The DUF433 domain-containing protein from Truepera sp. poses a mixed chemical problem. The site addressed here combines greasy leucine, valine and tyrosine side chains with charged glutamates and an arginine, so a nanobody must cover the former without stranding the latter away from water. Every structure and binding effect described here is computed, not measured.

The target sequence is: MAIALEPIPLPLTADEHGVVRVTGTRVPIDFIVYDYRNGATAEDIVEHYPTLKLSDVHAVLSYYLEHRREVDAYVAEQEGLANAKRHEVERAYQRKDLRERLLARLQNPPPDSSR

The starting nanobody is: QVQLQESGGGLVQAGGSLTLSCAVSGLTDDIYGMGWFRQAPGKEREFVAAISRILDLIYYTDSVKGRFTISRDNAKNTVFLQMNSLKPEDTAVYYCAASRSANPLGSRIREKYNYWGQGTQVTVSS

Predicted structure:
Amino acid sequence: MAIALEPIPLPLTADEHGVVRVTGTRVPIDFIVYDYRNGATAEDIVEHYPTLKLSDVHAVLSYYLEHRREVDAYVAEQEGLANAKRHEVERAYQRKDLRERLLARLQNPPPDSSR
Amino acid sequence: QVQLQESGGGLVQAGGSLTLSCAVSGLTDDIYGMGWFRQAPGKEREFVAAISRILDLIYYTDSVKGRFTISRDNAKNTVFLQMNSLKPEDTAVYYCAASRSANPLGSRIREKYNYWGQGTQVTVSS
């Protein structure tokens, strides 16, 4: 009997916001690509993210090597969104903190600063 | 520059079918998403369907799932919207759109689309 050749499904799933993760895990494709670019083997990646199957990591890396431009653009966009979000949160916190300090002064003026 | 040209609109009776086409030309190297939007009179332009170059991911708005199919040709310069089981509420101007975003979905989806066609009218009579 000859070996039956069946396609192996690509283990990547996108959510409703277009975020791509390894199917059945919370690990974004970005993390695999980042480790690979820094010289990690598939085995190193599984050690770093133990919920991943070695076969799935190899499948993702194979897809990446065949679609490098598209995946690189996706990863860069995700990095840009994460950086912009962090800046937005930091700015909102600074504004909220300043407002809170100002309101506290209006309600509880410093005892030595009557100006 | 990227240019988009829709075709295939027209008048059809309820239950009928239409296929919309969108020809894409110009500098397309950084186009990672293609989509269809529609605008009925007095309403905001709404998302209908999109296809991404990454994983060939396909997204539909709920009201068209199972009835509409988005696809592209092997050359990736033409995008299609096959519309089956059409209803009067599908009546709208349909716009083809292209995105430089590698993730053409998510919040503020219209803002992710950089290039727009002129639109093609689809009218579904009862």
């Amino acid at each position: 009997m000859a070996i039956a050749l069946e396609p192996i499904p690509l283990p990547l799933t996108a959510d409703e916001h277009g975020v791509v993760r390894v199917t059945g895990t919370r690990v974004p494709i970005d993390f695999i690509v980042y480790d690979y670019r820094n010289g990690a083997t598939a085995e190193d990646i599984v050690e770093h993210y133990p919920t991943l199957k070695l076969s799935d990591v190899h499948a993702v890396l194979s897809y990446y090597l065949e679609h490098r431009r598209e995946v690189d653009a996706y990863v860069a966009e995700q990095e840009g969104l994460a950086n912009a979000k962090r800046h937005e949160v930091e700015r909102a916190y600074q504004r909220k903190d300043l407002r809170e300090r100002l309101l506290a002064r209006l309600q509880n003026p410093p005892p030595d600063s009557s100006r | 520059q990227v240019q988009l040209q829709e075709s295939g609109g027209g008048l059809v009776q309820a239950g009928g079918s239409l296929t919309l086409s969108c020809a894409v030309s110009g500098l397309t190297d950084d186009i990672y998403g293609m989509g269809w939007f529609r605008q009925a009179p007095g309403k905001e332009r709404e998302f209908v369907a999109a296809i991404s170059r990454i994983l060939d991911l396909i997204y539909y708005t709920d009201s068209v799932k199972g009835r509409f199919t988005i696809s592209r040709d092997n050359a990736k310069n033409t995008v299609f919207l096959q519309m089956n089981s059409l209803k009067p509420e599908d009546t709208a101007v349909y716009y083809c759109a292209a995105s430089r975003s590698a993730n053409p979905l998510g919040s503020r989806i219209r803002e992710k689309y950089n290039y727009w066609g002129q639109g093609t009218q689809v009218t579904v009579s009862s």

Numbering runs sequentially along each chain, without an antibody scheme. Each candidate carries one edit to the binder and is compared with the current lead, initially this starting nanobody.

What does Asn103Phe do in the CDR3 loop? The candidate comes out far behind in the prediction. Asn103 hydrogen-bonds to the backbone of the target's His17 and rests against its Gly18, whereas the variant has no reliable placement. Phenylalanine's larger ring cannot make that bond, which may explain the loss.

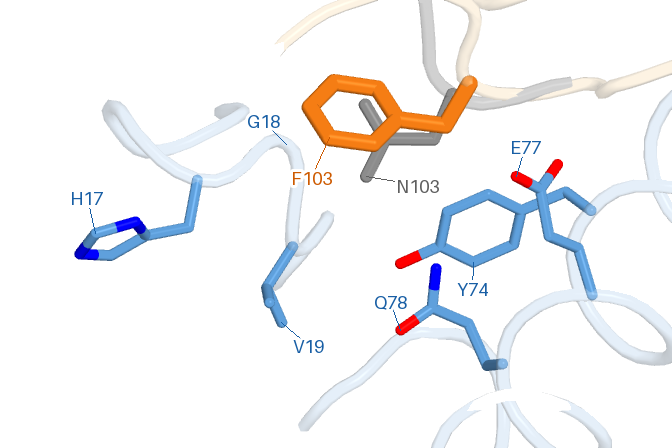
Asn103Phe near the target's His17 and Gly18, with the old side chain gray, the new one orange and target residues blue. Only one of the repeated predictions is pictured each time, with dashes for its possible hydrogen bonds; the description keeps to bonds found in a majority of the models.

How does Leu105Ala, also in CDR3, fare? Computed binding is essentially unchanged, and the lead stands. Leucine only grazes the target's Glu16 and His17, and alanine makes no lasting contact. The binder's Asp29 and Tyr32 pick up contacts with the target's Arg69, to no net benefit.

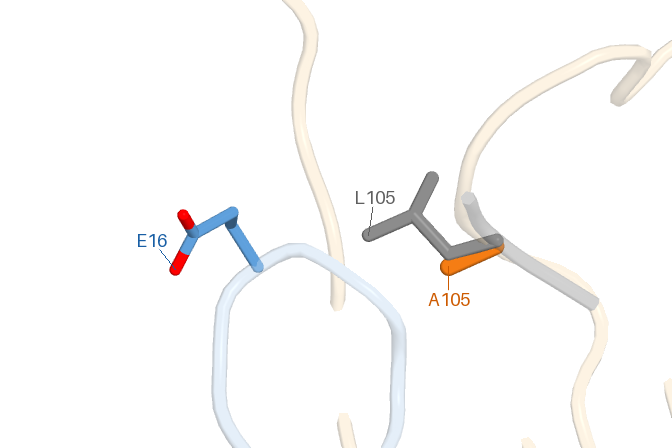
Leu105Ala beside the target's Glu16.

What follows from Ala102Arg in CDR3? The edit is predicted to weaken binding greatly. Ala102 nestles against the target's helical Ala73 and Tyr74 while its backbone hydrogen-bonds to Glu77. With arginine, no dependable complex emerges, probably because the long side chain lacks room despite the acidic neighbors.

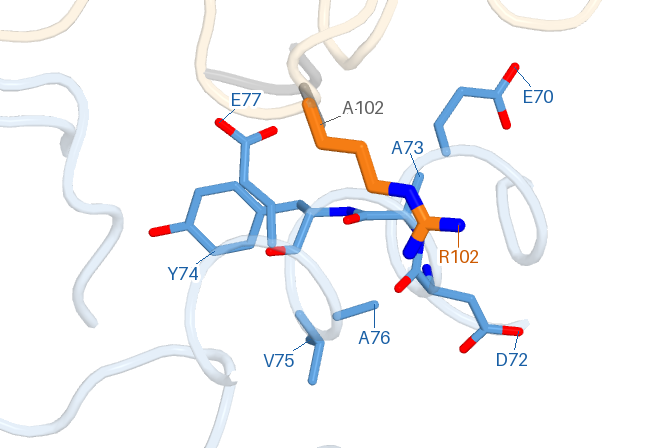
Ala102Arg, overlaid on the earlier pose, near the target's Ala73, Tyr74 and Glu77.

What about Ser101Gly, next door? Computed binding goes up, and this candidate becomes the current lead. Serine's hydrogen bond to the target's Glu77 disappears, but glycine's flexibility may let CDR3 settle differently. The binder's Asn103 trades the target's His17 backbone for Gln78, Pro104 meets the target's Tyr74, and the binder's Arg53 no longer sits close to the like-charged Arg69.

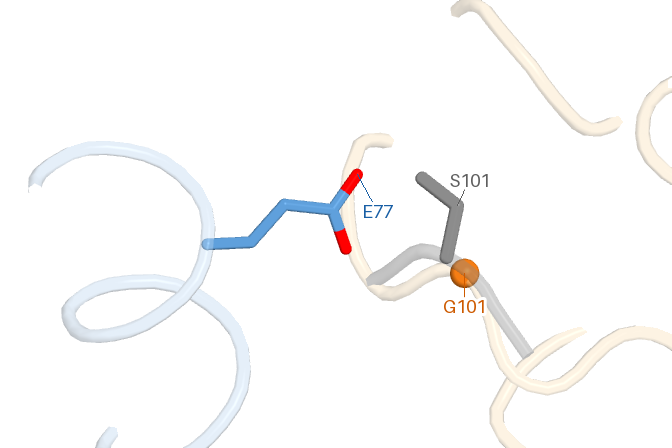
Ser101Gly beside the target's Glu77.

How does Leu55Tyr play out in CDR2? This candidate is expected to be a much weaker binder. Leu55 packs against the target's Leu12, Val20 and Tyr63, with a backbone hydrogen bond to Tyr63. The variant cannot be docked with confidence, suggesting that a bulky, hydroxyl-tipped ring suits this greasy patch poorly.

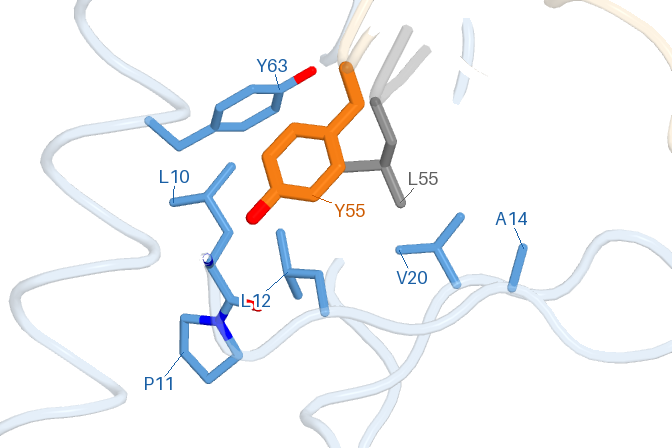
Leu55Tyr, overlaid on the earlier pose, near the target's Leu12, Val20 and Tyr63.

What is the effect of Leu105Lys? Computed binding goes down sharply. In the current lead, leucine leans on the target's His17, while the lysine variant finds no convincing pose. A charge may be awkward here, even with the target's Glu16 nearby.

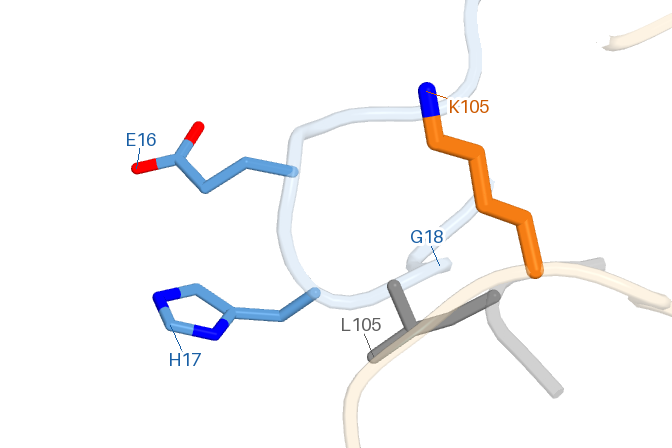
Leu105Lys, overlaid on the earlier pose, near the target's Glu16 and His17.

Where does Leu55Phe leave the design? It comes out behind in the prediction. The ring keeps leucine's contacts and also reaches the target's Ile29, Val71 and Tyr74, but the binder's Ala102 loses touch with Tyr74. The extra bulk perhaps disturbs neighboring packing, so touching more residues need not mean fitting better.

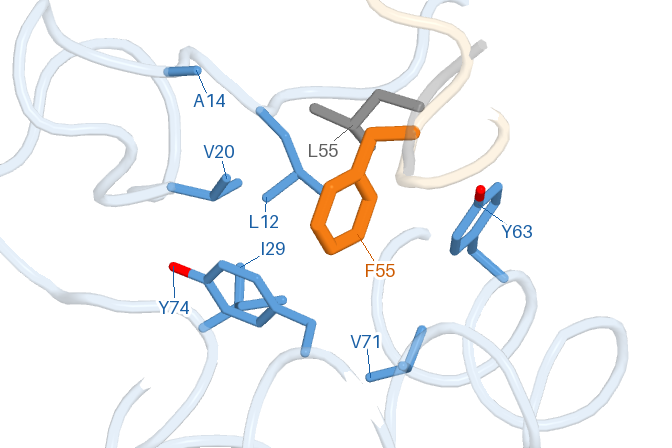
Leu55Phe among the target's Leu12, Val20, Ile29, Tyr63, Val71 and Tyr74.

What happens with Ile54Leu in CDR2? The edit is predicted to strengthen binding greatly and is carried forward. Leucine keeps isoleucine's contacts with the target's Glu70 and Tyr74 and adds Val71, while the binder's Arg53 stops packing against Glu70. Leucine is the same size but branches farther from the backbone, which plausibly fits this helix surface better.

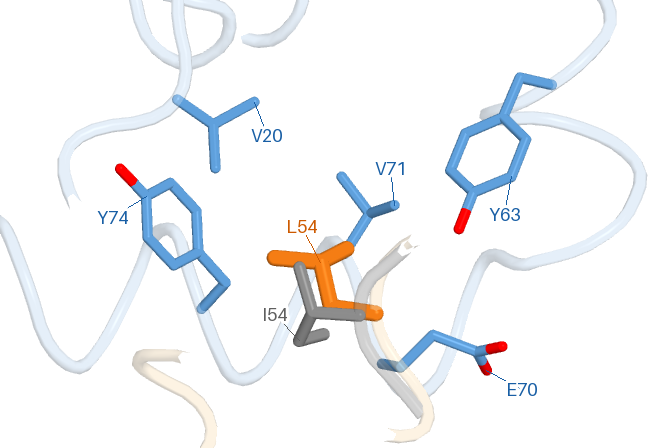
Ile54Leu against the target's Glu70, Val71 and Tyr74.

How does Leu105Ala fare with Gly101 and Leu54 in place? This time it comes out ahead in the prediction and joins the current lead. Alanine still touches the target's His17, and the binder's Asn103 and Arg108 gain hydrogen bonds to the backbone of His17 and Glu16, respectively. The smaller side chain may let the loops draw closer, and its value evidently depends on the surrounding sequence.

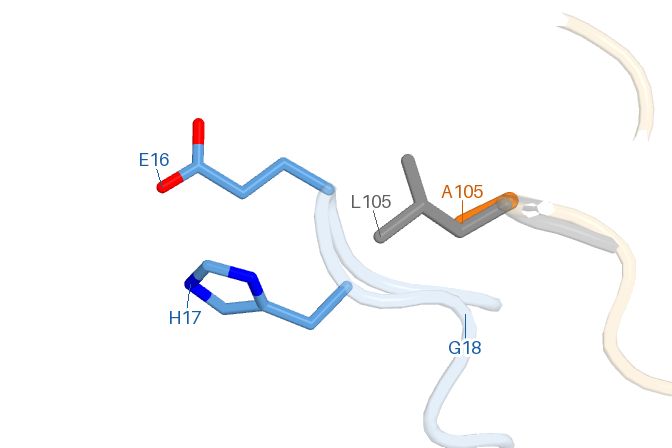
Leu105Ala near the target's Glu16, His17 and Gly18.

What does Asp30Glu do in CDR1? Computed binding stays about level, and the edit is not kept. Aspartate forms a salt bridge with the target's Arg69, while the longer glutamate has no steady partner. That bridge therefore seems to contribute little.

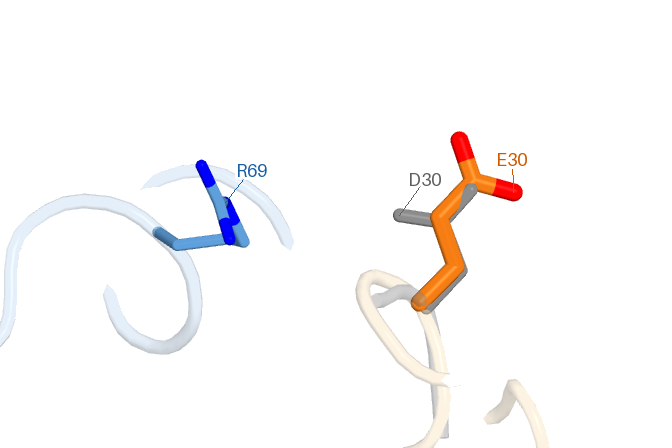
Asp30Glu near the target's Arg69.

And Ile58Thr in CDR2? The edit is computed to be unfavorable. Neither side chain makes lasting contact with the target, so the contacts leave this result unexplained.

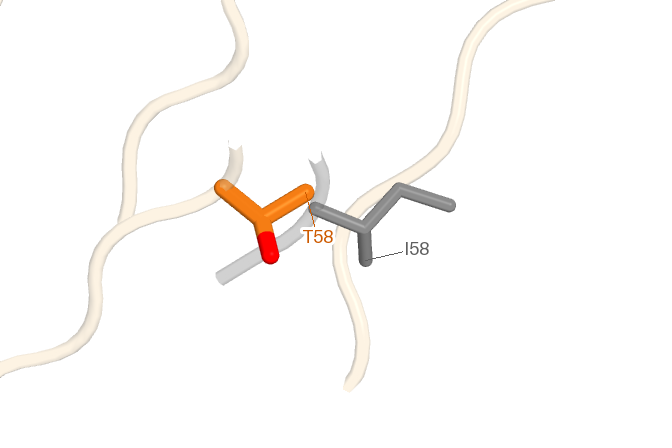
Ile58Thr, with no target residue close enough to be drawn.

What comes of Tyr32Asn in CDR1? The candidate falls far behind in the prediction. Tyr32 lies across the target's Arg69, Glu70 and Ala73, and with asparagine the binder's placement becomes uncertain. A small amide probably cannot replace the ring's flat packing surface.

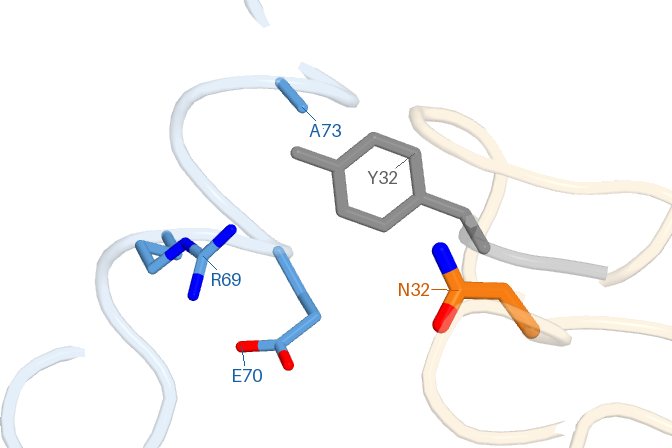
Tyr32Asn near the target's Arg69, Glu70 and Ala73.

How does the design respond to Leu55Pro? Computed binding drops steeply. Leucine's packing on the target's Leu12, Val20 and Tyr63 gives way to an unreliable pose. Proline reaches less far and constrains the backbone, which could also disrupt the hydrogen bond to Tyr63.

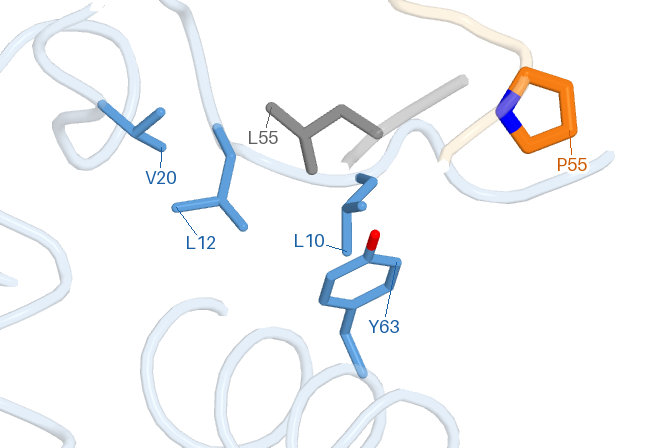
Leu55Pro, overlaid on the earlier pose, near the target's Leu12, Val20 and Tyr63.

What does Arg108Asn bring to CDR3? It is computed to be strongly unfavorable. Arginine hydrogen-bonds to the backbone of the target's Glu16, which asparagine seems too short to reach. The binder's Asn103 also loses its bond to the target's His17, and Asp30 its salt bridge, although Leu57 gains contact with the target's Ala14.

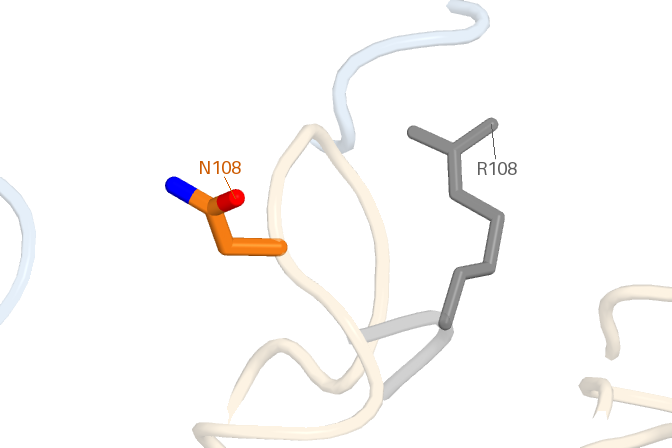
Arg108Asn, with the old binder overlaid on the new pose and no target residue close enough to be drawn.

How does Tyr32His compare? The prediction is roughly a tie, so tyrosine stays. Histidine keeps contact with the target's Ala73 but lets go of Arg69 and Glu70. Set beside the asparagine result, this suggests that a ring matters more here than tyrosine's full reach.

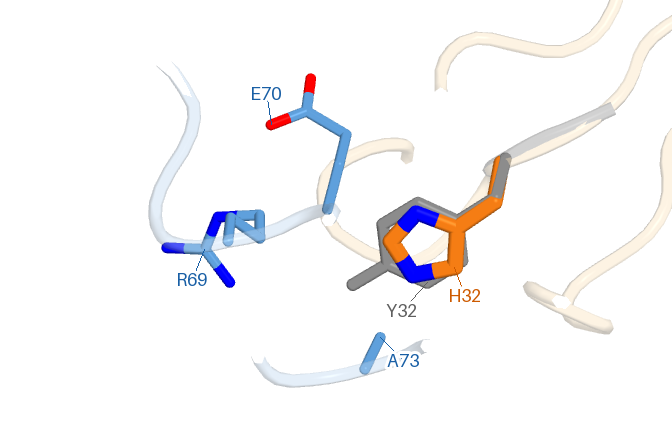
Tyr32His near the target's Arg69, Glu70 and Ala73.

What about Arg108Lys? This candidate is expected to bind far more weakly. Lysine keeps the charge but loses the bond to the target's Glu16 backbone. The binder's Asn103 shifts from the target's Gln78 toward Gly18 and Tyr74, and Leu54 parts from the target's Glu70. With asparagine also unfavorable, the likely requirement is arginine's combination of reach and a broad hydrogen-bonding tip.

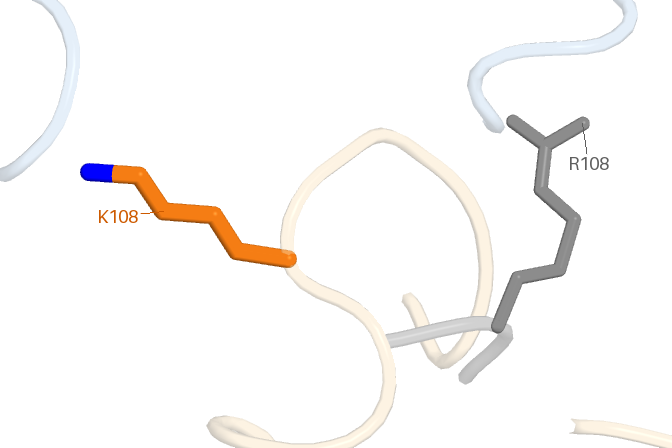
Arg108Lys, with the old binder overlaid on the new pose and no target residue near enough to show.

What results from Leu55Gln? The edit is predicted to weaken binding severely, leaving no trustworthy pose. Glutamine is close to leucine in size, but it would put a polar amide against the target's Leu12, Val20 and Tyr63, probably shedding water without finding a partner.

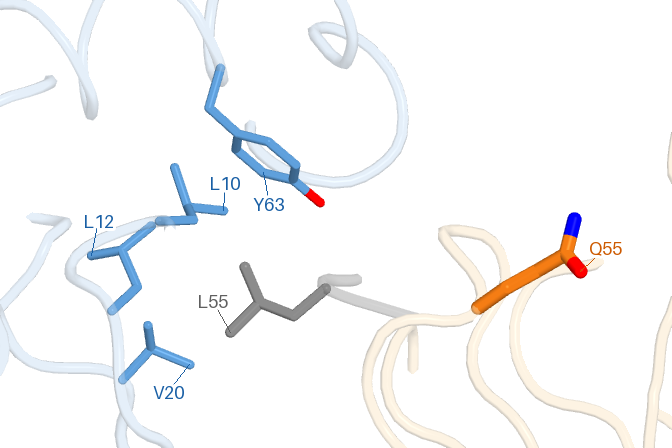
Leu55Gln, overlaid on the earlier pose, near the target's Leu12, Val20 and Tyr63.

How does Leu55Tyr fare in the current lead? Again it comes out far behind in the prediction. Leucine's contacts with the target's Leu12, Val20 and Tyr63 are replaced by no well-defined interface, so the intervening edits do not appear to have made room for tyrosine.

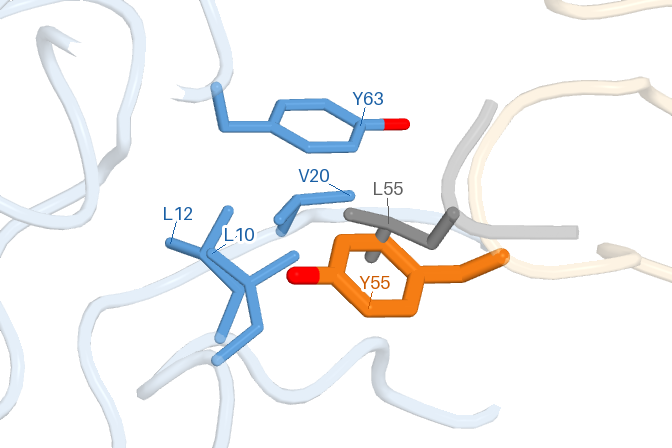
Leu55Tyr near the target's Leu12, Val20 and Tyr63.

The best design overall combines Ser101Gly, Ile54Leu and Leu105Ala. It has a confidently modelled interface and is expected to be a much stronger binder than the starting nanobody.

Its sequence is: QVQLQESGGGLVQAGGSLTLSCAVSGLTDDIYGMGWFRQAPGKEREFVAAISRLLDLIYYTDSVKGRFTISRDNAKNTVFLQMNSLKPEDTAVYYCAASRGANPAGSRIREKYNYWGQGTQVTVSS

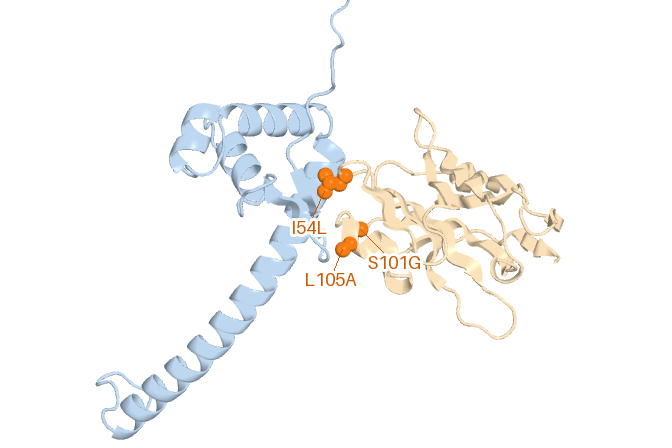
The whole final complex, with the target pale blue, the binder pale orange and side chains that differ from the start as orange spheres.

For this target, the predictions favor leucines at binder positions 54 and 55, the first against the target's Glu70, Val71 and Tyr74, the second against its Leu12, Val20 and Tyr63. They favor a ring, tyrosine or histidine, at position 32 over the target's Ala73. In CDR3, they favor small residues, namely Gly101, Ala102 and, alongside the other retained edits, Ala105. The binder's Asn103 and Arg108 supply hydrogen bonds to the backbone of the target's His17 and Glu16, with Asn103 also reaching Gln78.

The predictions disfavor aromatic, polar or proline replacements at binder position 55, asparagine at 32, threonine at 58, long basic side chains at 102 or 105, phenylalanine at 103, and lysine or asparagine at 108. Overall, they favor closely fitted nonpolar packing and well-placed hydrogen bonds over added bulk or charge alone.